# Side-chain edits in a minibinder for an elongation factor P domain protein

The target was the elongation factor P C-terminal domain-containing protein of Candidatus Riesia pediculischaeffi.

Target sequence: MGSIIITDSILEIRSIYIYNDRNFWFFMGEEGYDQFCISKERIKDQVDLIPNQLRCDVIFWKDRPISIRLPKFVTLKVIHTVDKKEFGDRCVGEWKSVILQTGAIIKVPYFIRVGDTIKINTKERTYESRCRVRS

Starting binder sequence: DEEDEEDDEGLSPEERFHKYTRRFFKLVKKILKSDLSLKEKLKIFGEDVKKFLSNKKRLKAVKENPKNFEVMIENLMNVIKEFN

Structure prediction before any mutation:
Amino acid sequence: MGSIIITDSILEIRSIYIYNDRNFWFFMGEEGYDQFCISKERIKDQVDLIPNQLRCDVIFWKDRPISIRLPKFVTLKVIHTVDKKEFGDRCVGEWKSVILQTGAIIKVPYFIRVGDTIKINTKERTYESRCRVRS
Amino acid sequence: DEEDEEDDEGLSPEERFHKYTRRFFKLVKKILKSDLSLKEKLKIFGEDVKKFLSNKKRLKAVKENPKNFEVMIENLMNVIKEFN
């Protein structure tokens, strides 16, 4: 078996999220404007952190898009609170669950309200900070 | 073009969606590589969307999941604006 150097088989292309259906996510490369299609199964743990027009890297192995790399942080808007009925009257000072614009459910400090834009660590899926409303 | 009710025979909903998505991506790639002005690019894209939706079967298919179609069109329009 001859030696093969594989390092040139991984390619990362800066892309922008455009659209998804039930099973596939679609991106457009920023330089060539090519379409990239990635199955939900490959990125299922990231899909609810992808807002419209998110810039991310599409990762290729041997000419096939196999995954994405989200930015370390994304900013997402809180659209609902979940916990008031689900947990009854939880004590003040605890973190609460909220629904983000993408459908993600994230634990946040109690002072976060519907309409706030928050910064999320995409690798850990954790609240990082509250952002200015303007973006 | 208004009586082009040729549904692409037997395509699954997923296959049909991929066909629709590929159609719009191909258009956007073409107009972004062109020497047209931003105004002309947006006009061509908007007219194509209108033409696409004038097909009764396509409109029905889009209305089964209209949010996803709207997101795709909005994001592609913003790509045209941003990369021009």

Nothing was measured: all structures and effects on binding were computed predictions.

## The binder's helices and the target's strands

The first variant combined E74D and L76N in the binder's helix 4. E74 had no steady contact, while L76 lay against target I18. The predicted grip was far looser than the starting design's. No reliable pose emerged, possibly because a polar amide suited the nonpolar I18 poorly.

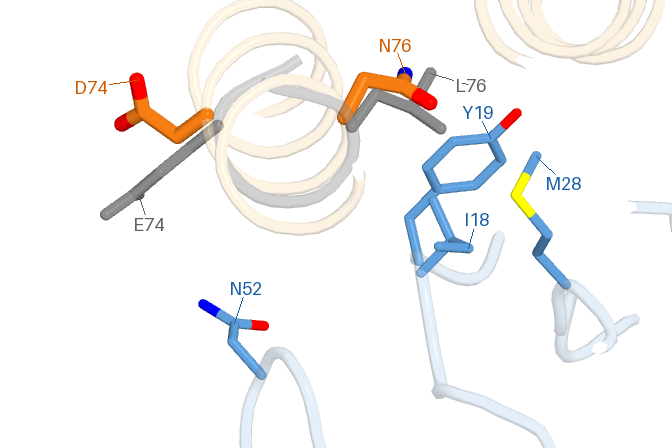
L76N and E74D near target I18, Y19, M28 and N52, with old side chains gray, new ones orange and target residues blue. In every panel, a dashed line is a polar contact in that particular model; the text counts only contacts that most of the models share.

F17E replaced a helix 1 ring touching target Y19, D21 and F26, and V71Q a valine on Y19. Together they appeared to favor binding in the model, and both were kept. Q71 still met Y19 and added hydrogen bonds to target Y17 and N52, perhaps outweighing the like charges of E17 and target D21.

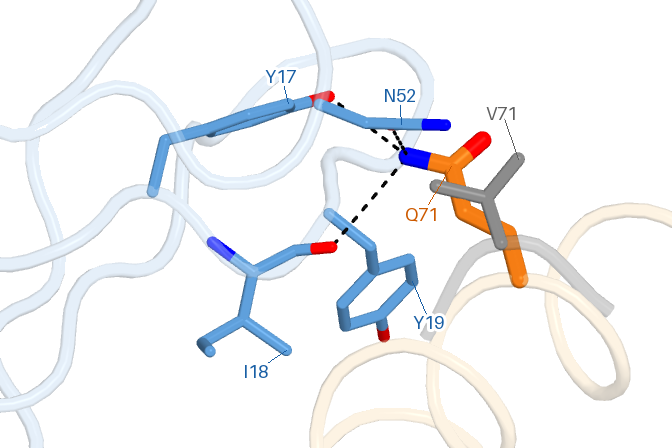
V71Q with target Y17, I18, Y19 and N52.

H18Y came with R23Y. H18 had hydrogen-bonded to target D21 and touched F24 and F26; R23 had no steady partner. With both introduced, the predicted complex was much weaker. Y18 retained only F26, Y23 found no partner, and Q71 lost its bond to target Y17. Histidine may have fitted this partly polar site better.

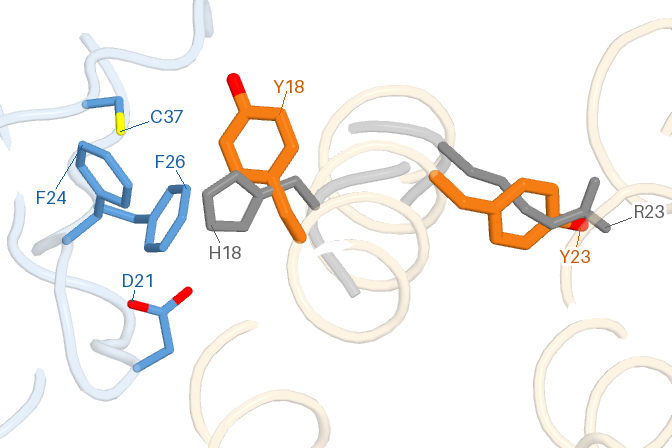
H18Y and R23Y with target D21, F24, F26 and C37.

E14G removed an acid near target D21, and Q71S shortened the residue bonded to target Y17 and N52. Carrying both, the binder was predicted to be weaker than the best design so far. G14 had no steady contact and S71 only grazed N52, suggesting that serine lacked the necessary reach.

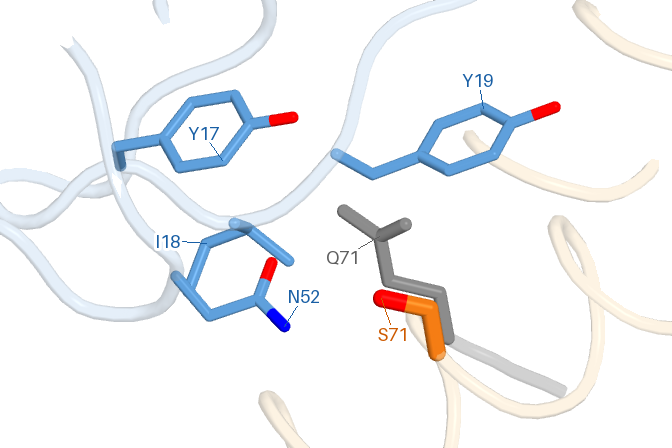
Q71S with target Y17, I18, Y19 and N52.

L32F and F83Y enlarged two neighbors of target Y33, of which F83 also touched target E30. For predicted binding, the pair made the binder inferior. F32 gained target M28, but binder V28 lost it, hinting at crowding. Y83 left E30, and H18 lost its bond to target D21.

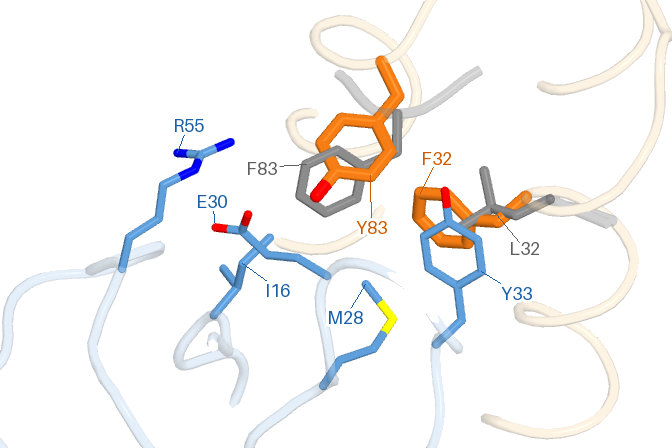
F83Y and L32F with target I16, M28, E30, Y33 and R55.

## The surface around target I18 and M28

F25I, V28D and Q71Y were combined. F25 had rested on target I18, M28 and Q35, V28 on M28, and Q71 on Y17, Y19 and N52. The modelled grip was far looser, with no dependable pose. A smaller side chain at 25, a charge against methionine or the loss of glutamine's amide could each have contributed.

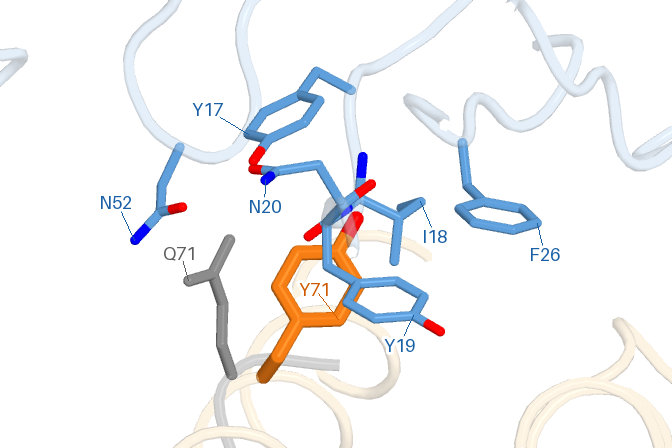
Q71Y, laid onto the earlier design's pose, with target Y17, I18, Y19, N20, F26 and N52.

F25V shrank that same ring, while K29E reversed a charge that lay on target Y33 and paired with target D34. Together they appeared to strongly disfavor predicted binding. The binder could not be placed confidently; valine presumably left a gap, and glutamate would have repelled D34.

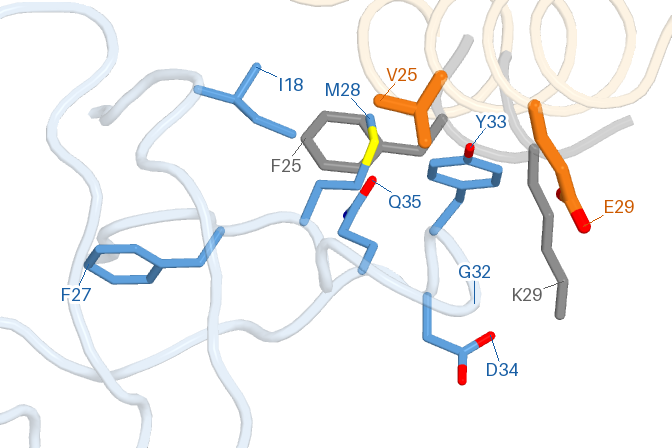
F25V and K29E with target I18, F27, M28, G32, Y33, D34 and Q35.

M72L and N78S altered residues touching target Y19 and Q53, respectively. When they were introduced, the predicted complex was about as tight as before, and neither was kept. L72 stayed on Y19, S78 hydrogen-bonded to Q53, and F25 gained target F27. Leucine seemed an adequate nonpolar substitute.

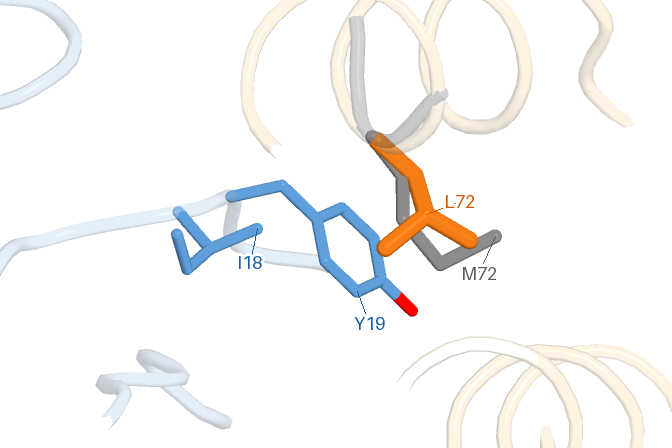
M72L with target I18 and Y19.

M72F placed a ring at that Y19 contact. It came with N75Y, replacing an amide bonded to target N52, Q53 and the I18 backbone. Carrying both, the binder was expected to be far weaker. No trustworthy pose resulted, perhaps because the rings kept helix 4 from approaching closely.

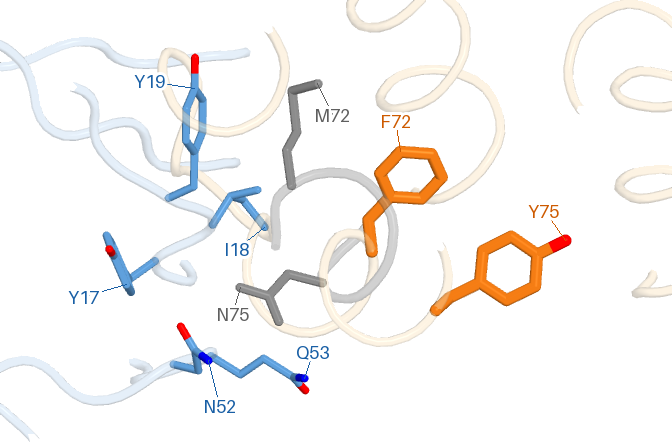
N75Y and M72F, laid onto the earlier design's pose, with target Y17, I18, Y19, N52 and Q53.

L32P, N68Q and L76A changed residues lying on target Y33, Y19 and I18, respectively. In predicted binding, the variant was far inferior to the best design so far. Its pose was uncertain. Proline may have disrupted helix 1, and alanine would have covered less of I18.

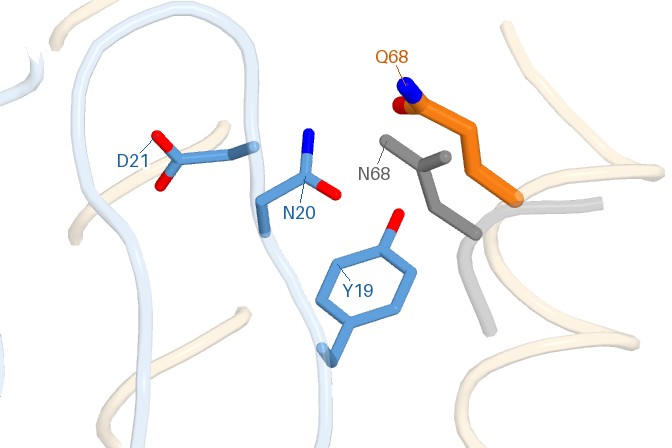
N68Q with target Y19, N20 and D21.

F25I was next paired with L32Y, changing the contacts with target I18, M28 and Q35 and with Y33. The predicted grip was much looser, again without a reliable pose. Every variant with a β-branched residue at 25 had now fared this way, although each carried other edits.

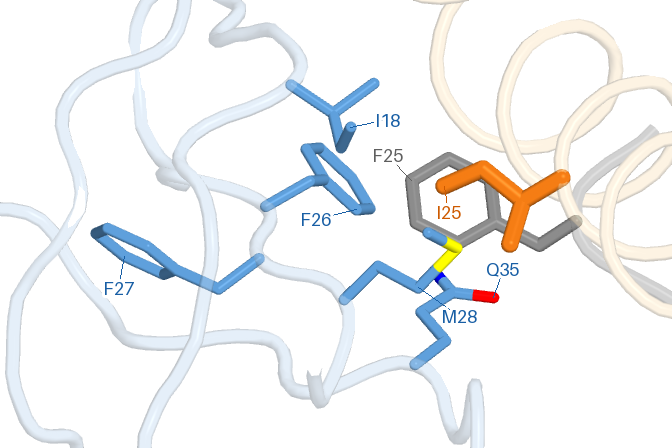
F25I with target I18, F26, F27, M28 and Q35.

## Helix 4 beside target N52 and Q53

E5D changed a loop residue without steady contacts, N68A one on target Y19, and N75S the amide bonded to target N52, Q53 and the I18 backbone. Together they appeared to strongly favor binding in the model, and all were carried forward. D5 remained free, A68 still touched Y19, and S75 kept the backbone bond, while N78 gained a bond to Q53. Smaller side chains may have let the helix seat better.

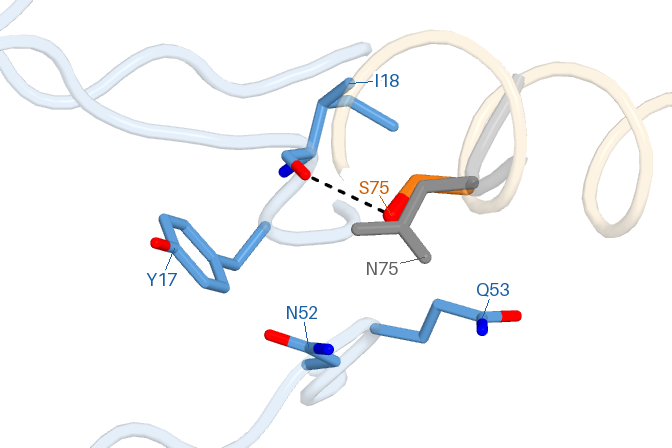
N75S with target Y17, I18, N52 and Q53.

E74W and M77K both replaced residues lacking steady partners. When they were introduced, the predicted complex was tighter, and this became the best design so far. K77 made no steady contact, but W74 lay across target N52 and Q53. Its broad ring plausibly compensated for contacts that Q71 and N78 lost nearby.

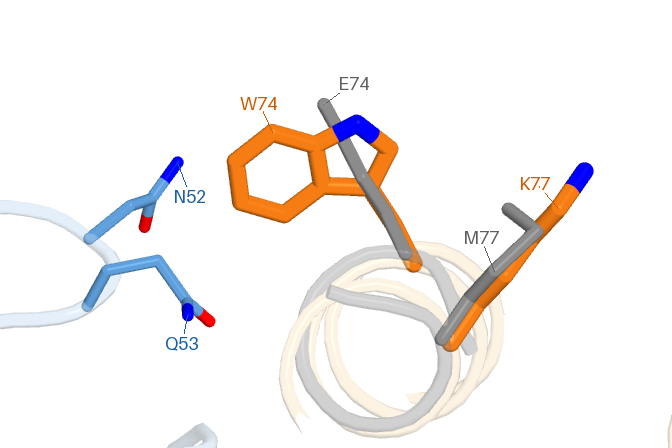
E74W and M77K with target N52 and Q53.

E14D, R22K and L76M were conservative edits. E14 then touched target N23 and F24 near D21, R22 brushed target Q35, and L76 lay on target I18. Carrying them, the binder was predicted to bind about equally well, and they were not retained. D14 lost N23 and F24, while K22 and M76 preserved the old contacts, suggesting some tolerance at these positions.

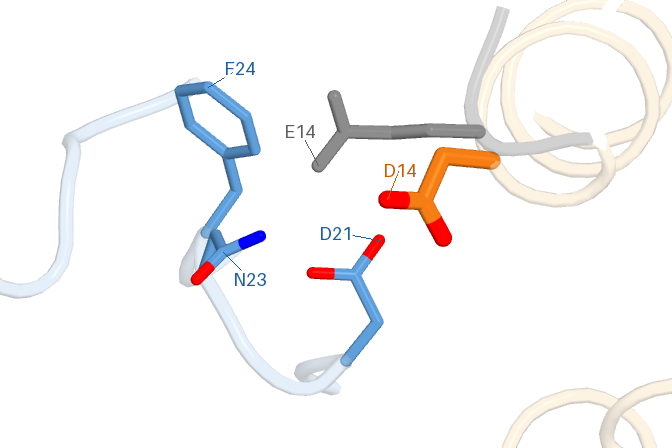
E14D with target D21, N23 and F24.

S75N restored asparagine where serine bonded to target Q53 and the I18 backbone, and F83K replaced a ring on target I16, E30 and Y33. For predicted binding, the pair made the binder far inferior. N75 regained N52, and K83 formed a salt bridge with E30 but left I16 and approached the positive target R55. The added polar contacts apparently could not offset greater bulk at 75 or the missing ring.

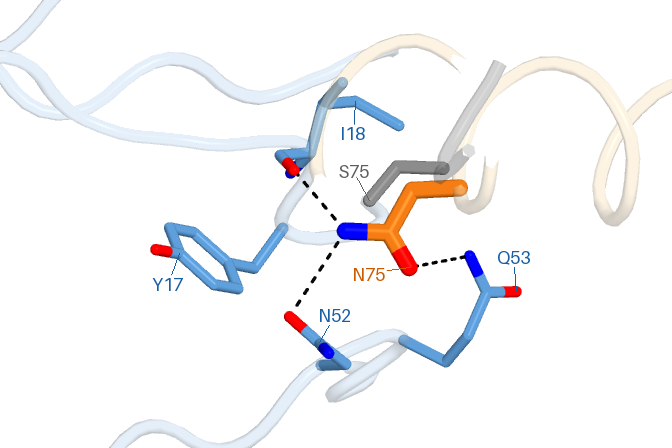
S75N with target Y17, I18, N52 and Q53.

## The surface around target Y19 and F26

N55K changed a binder loop residue without steady contacts, and A68L enlarged the alanine on target Y19. The modelled grip was looser than before. K55 remained free, while L68 reached target D21, and E17 lost its hydrogen bond to Y19 and its packing on D21. Leucine may have crowded this corner.

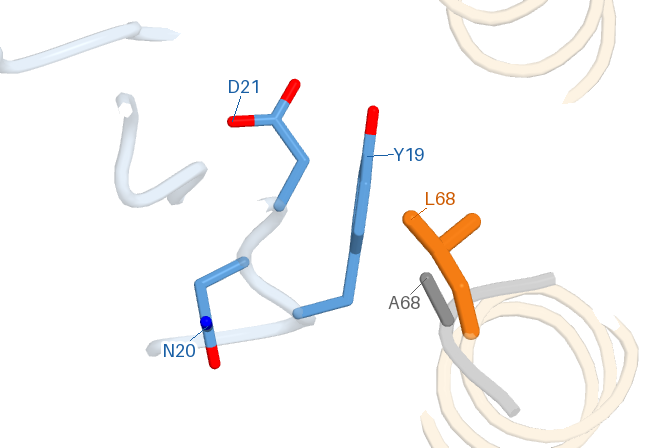
A68L with target Y19, N20 and D21.

A68Q lengthened the same residue on target Y19, while W74D removed the ring on target N52 and Q53. Together they appeared to disfavor predicted binding. Q68 also reached target D21, E17 again lost its Y19 bond, and D74 had no steady partner. Either crowding or the lost ring could have been responsible.

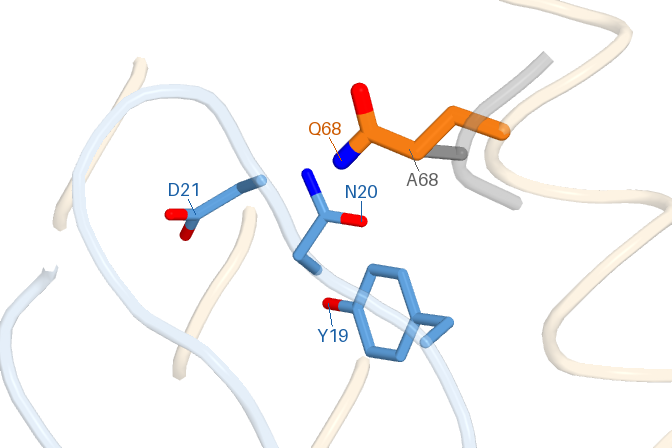
A68Q with target Y19, N20 and D21.

R22L replaced a residue skimming target Q35, and F25M the ring on target I18, M28 and Q35. With both introduced, the predicted complex was far weaker. Both new residues touched target F26, but M25 left I18, and H18 lost its bond to target D21. A flexible chain probably filled the site less well than phenylalanine.

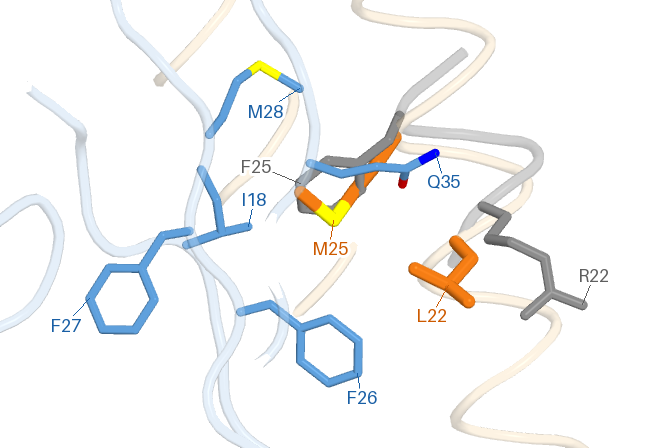
F25M and R22L with target I18, F26, F27, M28 and Q35.

M72I altered a contact with target Y19, and E82S removed the salt bridge to target R55. Carrying both, the binder was expected to be much weaker than the best design so far. I72 still touched Y19 and S82 hydrogen-bonded to R55, but E14 and E17 lost contacts. The missing charge pair or isoleucine's branching may have mattered.

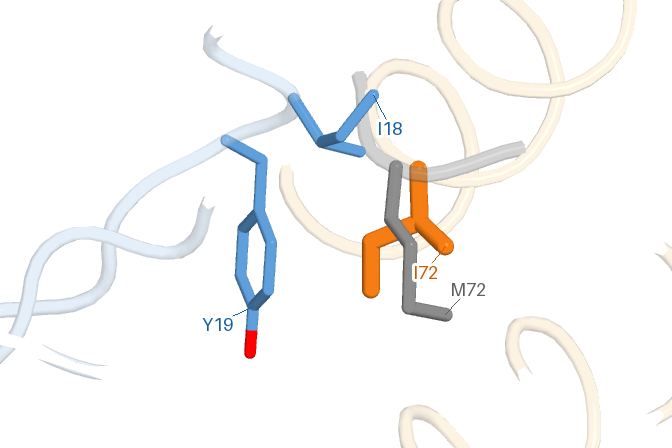
M72I with target I18 and Y19.

## The interface as a whole

The best design overall carried E5D, F17E, N68A, V71Q, E74W, N75S and M77K. It was predicted to bind far better than the starting design, with a confidently modelled interface.

Final binder sequence: DEEDDEDDEGLSPEEREHKYTRRFFKLVKKILKSDLSLKEKLKIFGEDVKKFLSNKKRLKAVKENPKAFEQMIWSLKNVIKEFN

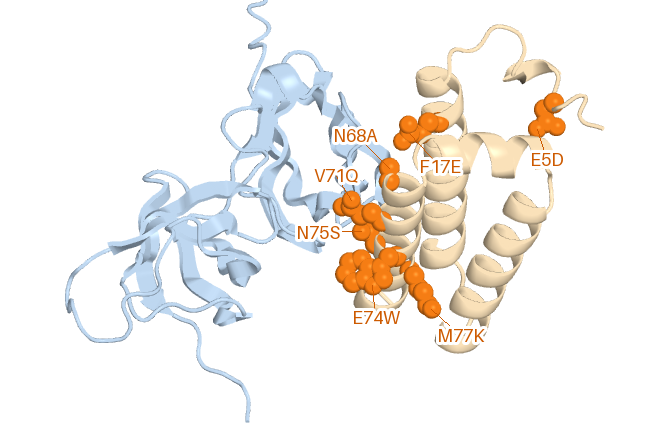
The final complex, with the target pale blue, the binder pale orange and side chains that differ from the start as orange spheres.

Because edits always came in groups, individual preferences remained inferences. The predictions favored a nonpolar centre: binder F25 over target I18 and M28, leucine or methionine at 72 and 76 against target Y19 and I18, and L32 and F83 around target Y33. Along helix 4, they favored small residues at 68 and 75, glutamine at 71 to reach target Y17 and N52, and tryptophan at 74 over N52 and Q53. At the rim, they favored retaining binder H18, K29 and E82 opposite target D21, D34 and R55, respectively.

The predictions argued against smaller or flexible replacements at 25, bulk at 68 or 75, and proline or larger rings at 32. They also disfavored polar residues at 28 or 76, lysine at 83, and the loss of either salt bridge.